The target was the glycerol operon regulatory protein of Actinomycetes, or possibly one domain of it. The binding site was a largely helical surface, with a nonpolar center bordered by acidic residues and several arginines.

Target sequence: MAGNSTAAGRSVTARALDLLGAFDAAHPQATLTELARRSGLPPATVHRLAGDLVAWGALDRDDDGRYRIGLRLWRTGLLAPVSDRLRETALPFMQDLYEATRENIHLAVLDGDRALYVEKLSGHRSVPVLSRVGAHLPLHATGVGKALLAWADEDFRRAYCDGPLSRQTRHTITERGRLLRELRTAVERGYASTSEEMSLGSCSVAVPVSTGSGPPAAALGIVVRTVRADLSRLVPALRTGAEGLGRRLAATED

Starting minibinder, 65 residues: MSEEDRREFERIKRRLERRVERMWEAYRRVSDDPEADKEIYLRFLEAVTALLRVRFEERERERRR

The predicted pose of the binder on its target:
Amino acid sequence: MAGNSTAAGRSVTARALDLLGAFDAAHPQATLTELARRSGLPPATVHRLAGDLVAWGALDRDDDGRYRIGLRLWRTGLLAPVSDRLRETALPFMQDLYEATRENIHLAVLDGDRALYVEKLSGHRSVPVLSRVGAHLPLHATGVGKALLAWADEDFRRAYCDGPLSRQTRHTITERGRLLRELRTAVERGYASTSEEMSLGSCSVAVPVSTGSGPPAAALGIVVRTVRADLSRLVPALRTGAEGLGRRLAATED
Amino acid sequence: MSEEDRREFERIKRRLERRVERMWEAYRRVSDDPEADKEIYLRFLEAVTALLRVRFEERERERRR
């Protein structure tokens, strides 16, 4: 009894793709029941579609019956060119920052109303963070997110701040006026920062990566433990790196 | 940039790399004292900033070639 409750006009293919959308950085695995809940599809439908996705290699099912993204889908996704140039161009700058600072170095782009993390360098000794490559995190609660938001077009920034501002910790800015002031301050001083706003125990600074006029192509950030001192001392180096990266990206766009 | 200039630049870079390592090790040894941690961490950040400036200048010179 598959598919007796379908979204109006959605194909089998569209529903299978919706099932893949049930996975994210916070939920990299799922049981059949969790997939049904996350996708909004009936369990019988999910069972059949997940089976097809496993057969193709888009999903993998372990001995405990949990599903995760499969190796064939991973390999196929690596062919996407969208972030290859950005990541390849940025990596030397990020490596310099990581080797010198020993801290988490993040590179993110704007994707809809989220920060999409396209590269991260960290070690065992770095402060634990929720970000990973491919993660979507809130713009208002992350350093790179605030940098993307603060230097975005005014209409976009206003629309974001008018919408719901999810609370991640007791320190997250969730009020429109406070967020707008924070973003204005970021532009005035040339960098964005967070203090325990995405997770307790961590702070960050971030700067935009600009290739010309208009919104930034990316944001580059450093995340450290809260107990470490004034992060603003890292900002000149971070901005120099971001400026160099921006010039390299602008050259390759031609 | 002449070969002599390139060698001098590399010597400066390696000296700054060693300074960053020394200050990192000093920072690791005093993690229990908040005031000492702050002073040593700031000196570490000074070394980091100097090294990064040299590293990014090197990359800019490579871009212009």

All structures and binding outcomes here were computed predictions, not measurements. The binder's second helix made most of the contacts, while its first helix reached target Arg102 through Glu21 and Trp24. Each variant was built on the working design, meaning the best one up to that point.

## Variant 1: Leu42→Asn

Binder Leu42, in the second helix, rested against target Arg233. Versus the starting design, the Leu42→Asn variant was predicted to be a much stronger binder, and it became the working design.

Asn42 kept the contact and added a hydrogen bond to Arg233, suggesting that an amide suited this polar edge better than a hydrocarbon. Among other gains, binder Tyr41 formed a hydrogen bond to target Glu103.

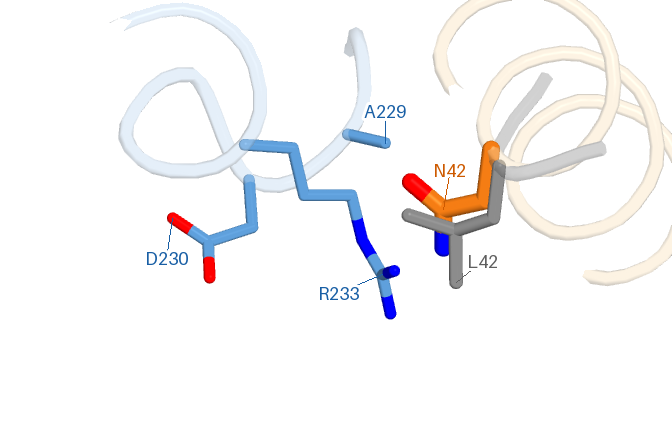
Leu42→Asn, with the old side chain in gray, the new in orange, and target Ala229, Asp230 and Arg233 in blue. These views use one predicted model apiece and draw its polar contacts as dashes; some don't hold up in repeat predictions, and the text doesn't count them.

## Variant 2: Tyr27→His, Arg59→His, Glu60→Asp

In the first helix, Tyr27 hydrogen-bonded to target Arg228. In the second, Arg59 contacted target Pro92, Phe93 and Arg248 and formed a salt bridge with Asp96, while Glu60 paired with target Arg247. With the working design as the baseline, these substitutions lowered predicted affinity and were dropped.

His27 lost its contact, and His59 reduced the Asp96 bridge to a hydrogen bond, although Asp60 kept its pairing. Either loss could have contributed.

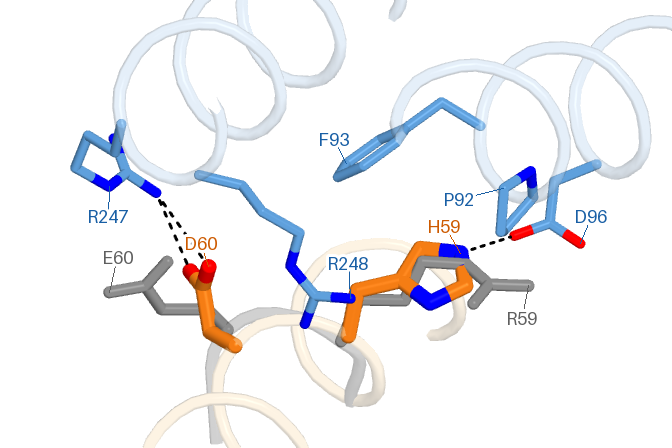
Arg59→His and Glu60→Asp beside target Pro92, Phe93, Asp96, Arg247 and Arg248.

## Variant 3: Arg53→Met, Arg65→Ser

Neither Arg53, in the second helix, nor the terminal Arg65 touched the target consistently. The predicted binding verdict was favorable, and both substitutions were kept.

Met53 settled against target Ala237 and Thr240, whereas Ser65 remained free. Binder Asn42 also moved its hydrogen bond to the backbone of target Asp230. Added nonpolar packing was a plausible cause, though methionine was not tested alone.

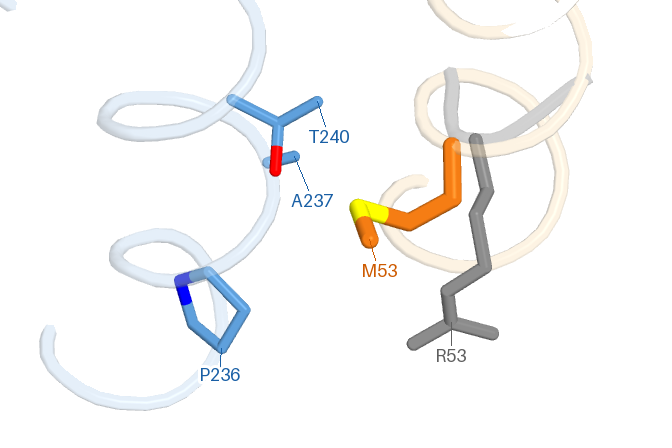
Arg53→Met beside target Pro236, Ala237 and Thr240.

## Variant 4: Glu21→Asp, Tyr41→Leu, Leu52→Ile

Binder Glu21 formed a salt bridge with target Arg102, and Tyr41 engaged target Glu103 and Ala229. Leu52 sat among target Asp96, Leu97, Ala100 and Ala237. Applied together, the substitutions yielded a far looser binder in the prediction and were discarded.

The binder could no longer be placed reliably, so its new contacts were unknown. A shorter acid, a missing hydroxyl or altered branching at the center might each have been responsible.

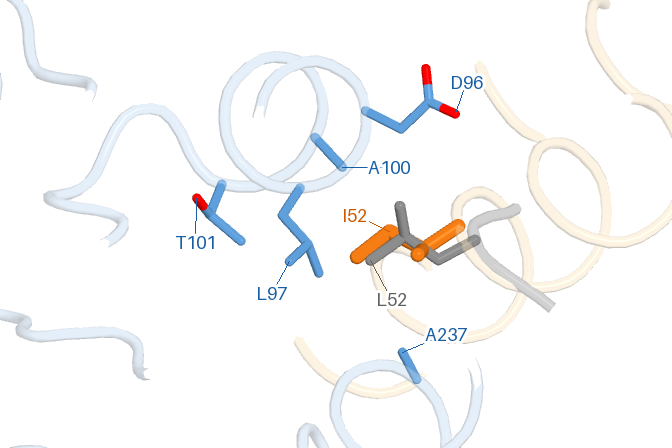
Leu52→Ile with target Asp96, Leu97, Ala100, Thr101 and Ala237.

## Variant 5: Arg28→Ala, Glu46→Asp, Thr49→Ser

Binder Arg28 lay near the like-charged target Arg125, and Glu46 paired with target Arg233. Thr49 hydrogen-bonded to the backbone of Arg233 and touched target Ala237. This variant was classed as neutral for predicted affinity and was not adopted.

Asp46 and Ser49 preserved both polar interactions. Relief of repulsion by Ala28 may have offset the lost Ala237 contact, or both may have mattered little.

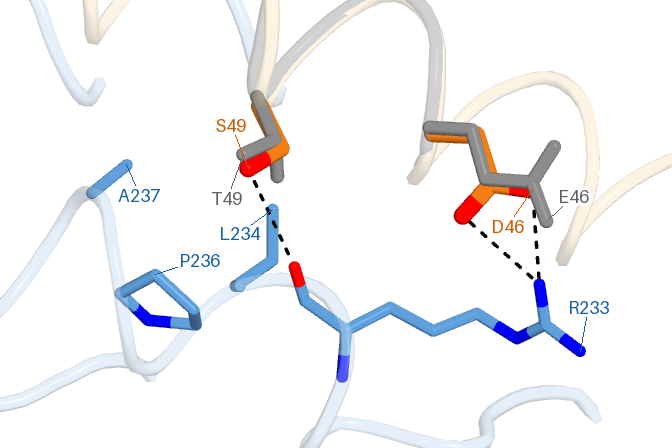
Thr49→Ser and Glu46→Asp beside target Arg233, Leu234, Pro236 and Ala237.

## Variant 6: Ser31→Lys, Arg55→Lys

Ser31, in the binder's loop, had no lasting target contact, while Arg55 in the second helix bridged to target Asp96. The variant was expected to bind more tightly than the working design, and replaced it.

Lys55 formed salt bridges with both Asp96 and Glu99 of the target, and Lys31 found no partner. Engaging two acids probably helped, although an indirect effect of the loop substitution remained possible.

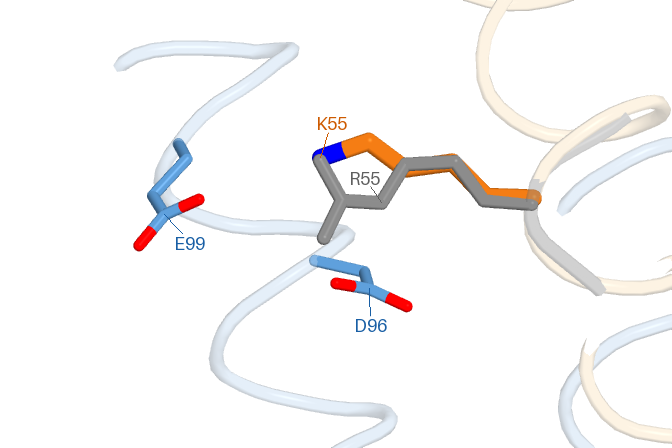
Arg55→Lys beside target Asp96 and Glu99.

## Variant 7: Val20→Gln, Phe44→Asn

Val20, in the first helix, grazed target Ala100 and Arg102, and Phe44, in the second, leaned on target Thr101. Versus the working design, this variant was modelled as a much weaker binder and was rejected.

Gln20 stayed marginal and Asn44 made no stable contact. The hydrogen bonds from binder Tyr41 to target Glu103 and from binder Asn42 to target Asp230 also vanished. Making two hydrophobic positions polar may have disturbed how the helices sat.

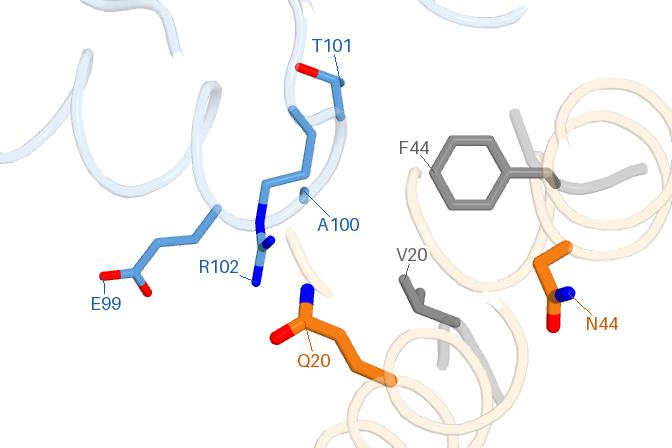
Val20→Gln and Phe44→Asn near target Glu99, Ala100, Thr101 and Arg102.

## Variant 8: Leu45→Ile, Met53→Ser

Along the second helix, Leu45 nestled against target Leu231 and Leu234, and Met53 covered target Ala237 and Thr240. Relative to the working design, the pair lowered computed affinity and was not kept.

Ile45 touched target Arg233 and Leu234 but lost Leu231, Ser53 fell out of contact, and binder Tyr41 again lost its hydrogen bond. Poorer nonpolar packing was the likely cost, though it could not be assigned to one position.

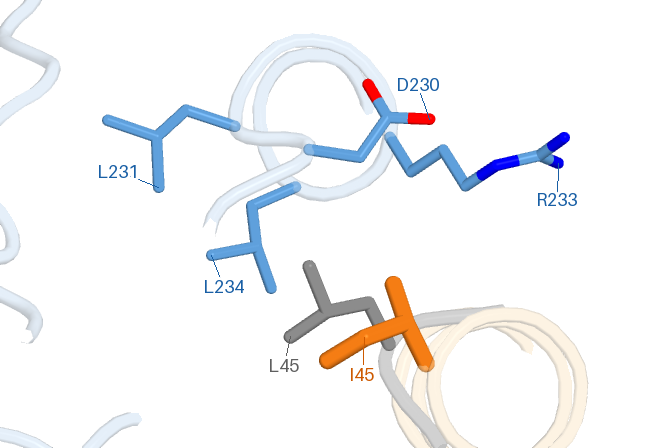
Leu45→Ile beside target Asp230, Leu231, Arg233 and Leu234.

## Variant 9: Phe44→His

Binder Phe44, which lay against target Thr101, was changed alone. The predicted binding verdict was neutral, so phenylalanine stayed.

His44 only brushed target Arg125, and a few contacts elsewhere lapsed, including that of binder Trp24 with target Arg102. The Thr101 contact therefore seemed dispensable, and its loss alone was unlikely to explain variant 7.

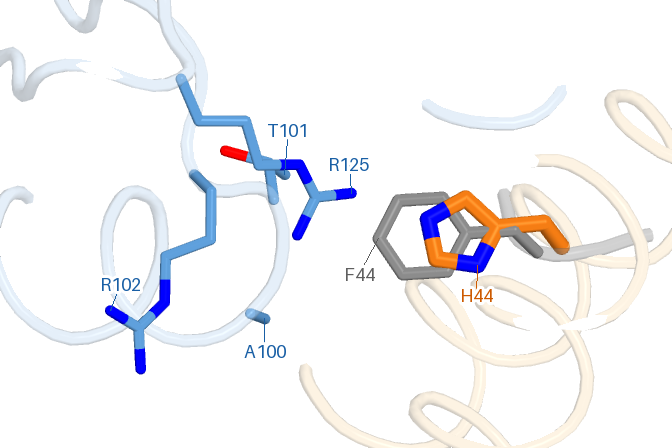
Phe44→His near target Ala100, Thr101, Arg102 and Arg125.

## Variant 10: Trp24→Arg, Glu46→Asp

Binder Trp24 rested on target Arg102, and Glu46 bridged to target Arg233. These substitutions yielded a binder predicted to be about equivalent to the working design, which was retained.

Arg24 still touched Arg102 and gained a hydrogen bond to the backbone of target Ala100, perhaps compensating for the repulsion between two arginines. Asp46 maintained the salt bridge.

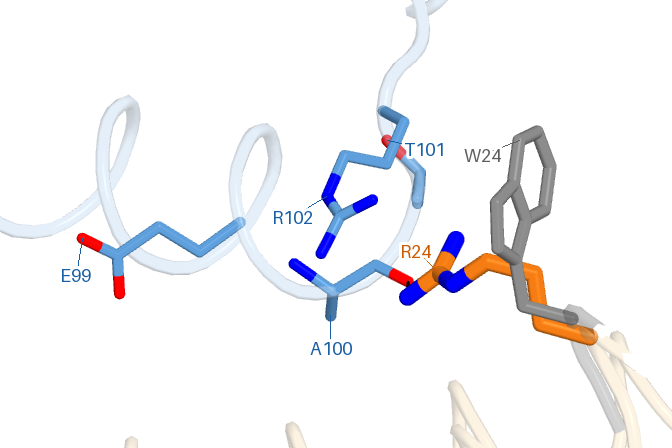
Trp24→Arg beside target Glu99, Ala100, Thr101 and Arg102.

## Variant 11: Glu46→Asp

Here binder Glu46, the partner of target Arg233, was shortened with no accompanying change. The prediction classed this as affinity-neutral, and the working design stood.

Asp46 kept both the packing and the salt bridge, presumably because the flexible arginine could accommodate either length of acid.

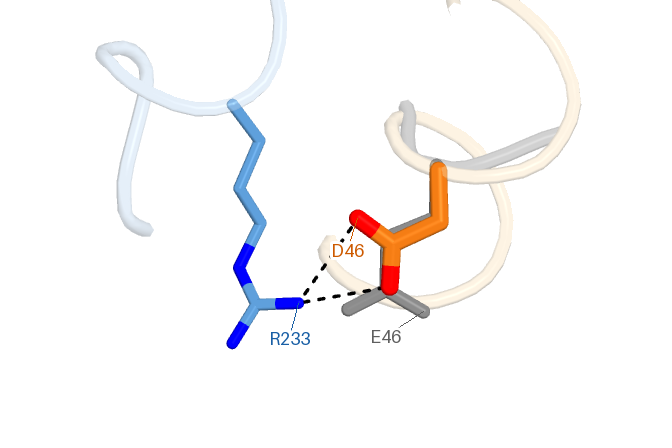
Glu46→Asp beside target Arg233.

## Variant 12: Tyr27→Phe, Glu60→Pro

Binder Tyr27 now only skimmed target Thr226, whereas Glu60, late in the second helix, formed a salt bridge with target Arg247. The variant was predicted to bind far less tightly than the working design and was dropped.

Phe27 had no persistent contact, and Pro60 gave up the bridge for a faint touch on target Arg248. Binder Arg59 also lost its backbone hydrogen bond with Arg248. Proline, which lacks a backbone NH and disrupts helices, was the likelier cause, though it was not isolated.

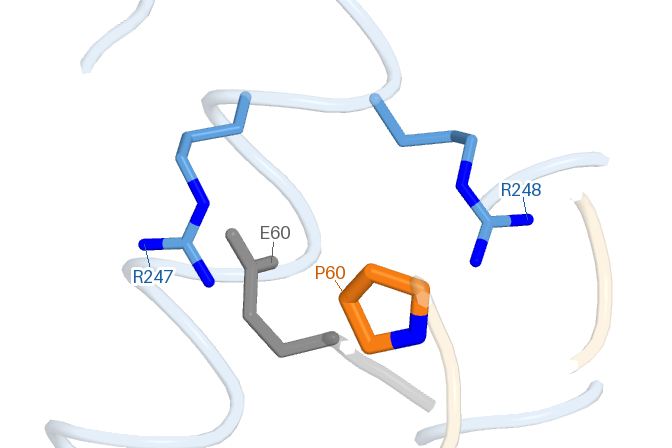
Glu60→Pro beside target Arg247 and Arg248.

## Variant 13: Asp32→Gly

Asp32 lay in the loop between the binder's helices, without a regular target partner. Versus the working design, the glycine variant was predicted to be about as good a binder, and it was not taken forward.

Gly32 was likewise unengaged, consistent with a position that contributed little to the interface.

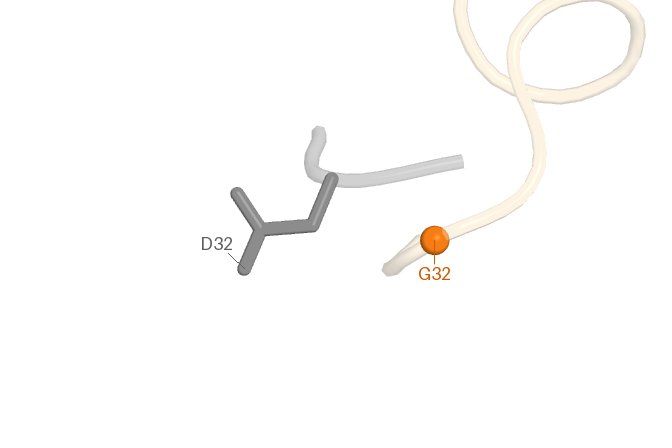
Asp32→Gly, with no target residue near enough to be drawn.

## Variant 14: Val20→Ala, Arg63→Lys

Binder Val20 lightly touched target Ala100 and Arg102. Arg63, near the end of the second helix, lay against target Arg247 and Arg248 despite sharing their charge. Against the working design, the substitutions lowered predicted affinity and were set aside.

Ala20 lost contact, and Lys63 retained only Arg248. These small changes did not clearly explain the decline, since packing on Arg247 had also lapsed in variants 9 and 10 without evident cost.

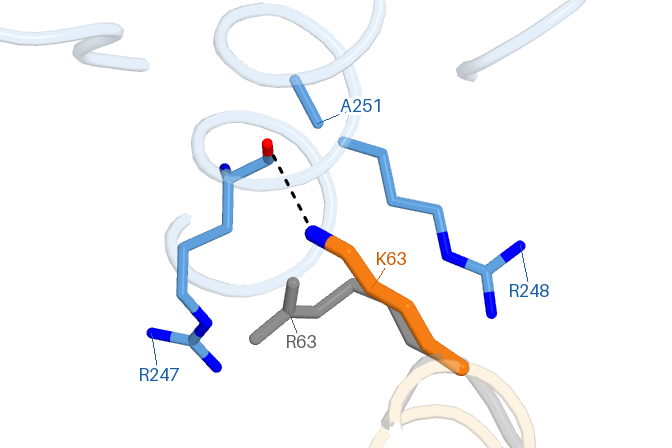
Arg63→Lys near target Arg247, Arg248 and Ala251.

## Variant 15: Met23→Arg, Glu46→Asp, Val48→Ala

Met23, in the first helix, had no regular target contact. In the second, Glu46 paired with target Arg233, and Val48 touched target Ala100, Thr101 and Leu234. The computed binding verdict was favorable, and all three substitutions entered the working design.

Arg23 stayed unengaged, Asp46 kept its bridge, and Ala48 retained Ala100 and Thr101. Binder Glu39 gained a salt bridge to Arg233. Since Asp46 alone had been neutral, the benefit probably involved Arg23 or Ala48, with the smaller alanine perhaps letting the helix seat differently.

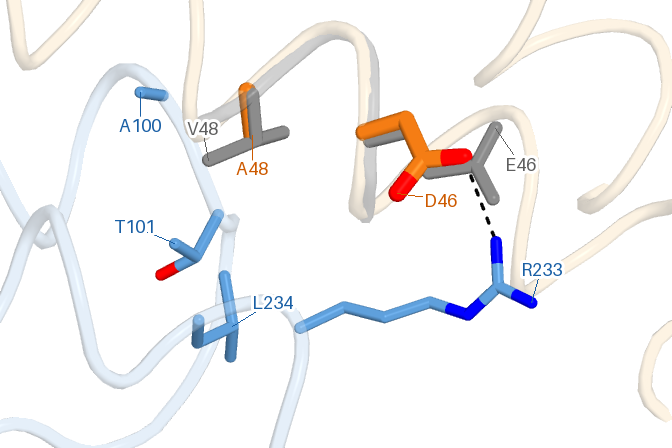
Val48→Ala and Glu46→Asp beside target Ala100, Thr101, Arg233 and Leu234.

## Variant 16: Val20→Ala, Arg63→His

Binder Val20 still grazed target Ala100 and Arg102, and Arg63 rested on target Arg248, close to the positive Arg247. The pair yielded a binder modelled as roughly equivalent to the working design and was not kept.

Ala20 again lost contact, while His63 held Arg248 without the charge conflict. Histidine may have suited this basic patch better than lysine, although the working design had changed since variant 14.

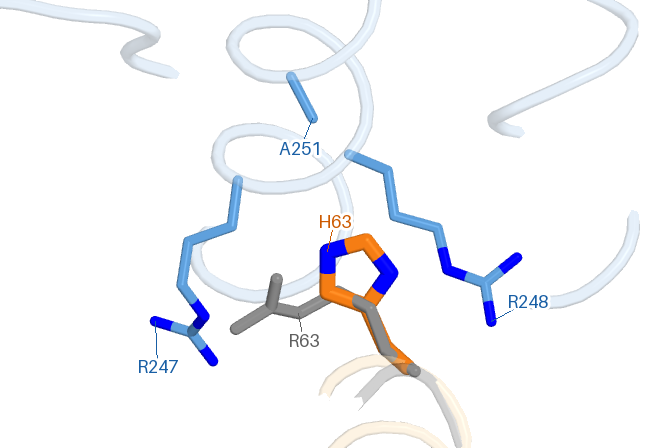
Arg63→His near target Arg247, Arg248 and Ala251.

## The resulting design

Variant 15 was the best overall, with a confidently modelled interface and much stronger predicted binding than the start. It carried Met23→Arg, Ser31→Lys, Leu42→Asn, Glu46→Asp, Val48→Ala, Arg53→Met, Arg55→Lys and Arg65→Ser.

Final sequence: MSEEDRREFERIKRRLERRVERRWEAYRRVKDDPEADKEIYNRFLDAATALLMVKFEERERERRS

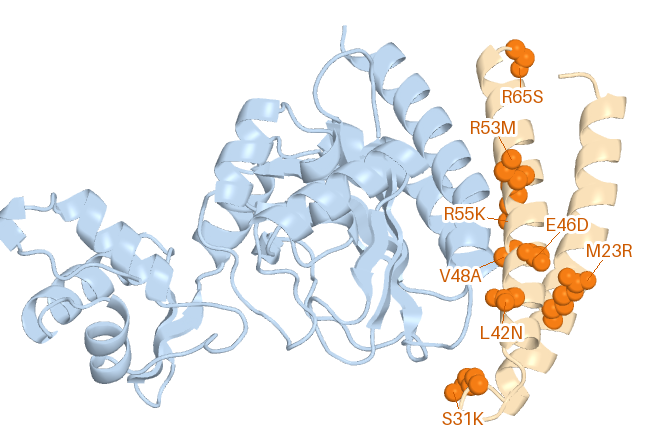
The whole final complex, with the target in pale blue, the binder in pale orange and side chains that differ from the start as orange spheres.

The predictions favored a helix with a nonpolar face over the site's center. Binder Leu45 met target Leu231 and Leu234, Leu52 and Phe56 covered the patch around target Leu97, and Met53 reached target Ala237 and Thr240. Alanine sufficed at binder position 48.

Around this face they favored complementary charges: binder Lys55 and Arg59 at the target's Asp96 and Glu99 patch, and binder acids at position 21 for target Arg102, at 39 and 46 for Arg233, and at 60 for Arg247. Either acid served at 46. Hydrogen-bonding side chains were favored at binder positions 41 and 42, where Asn42 gave the only gain traced to a single substitution.

Binder positions 24, 32 and 44 tolerated arginine, glycine and histidine, respectively. The changes to avoid, all inferred from combined substitutions, were proline in the contact helix, isoleucine at 45 or 52, loss of Tyr41, Met53 or Arg59, shortening of Glu21, alanine at 20 together with lysine at 63, and polar amides at both 20 and 44.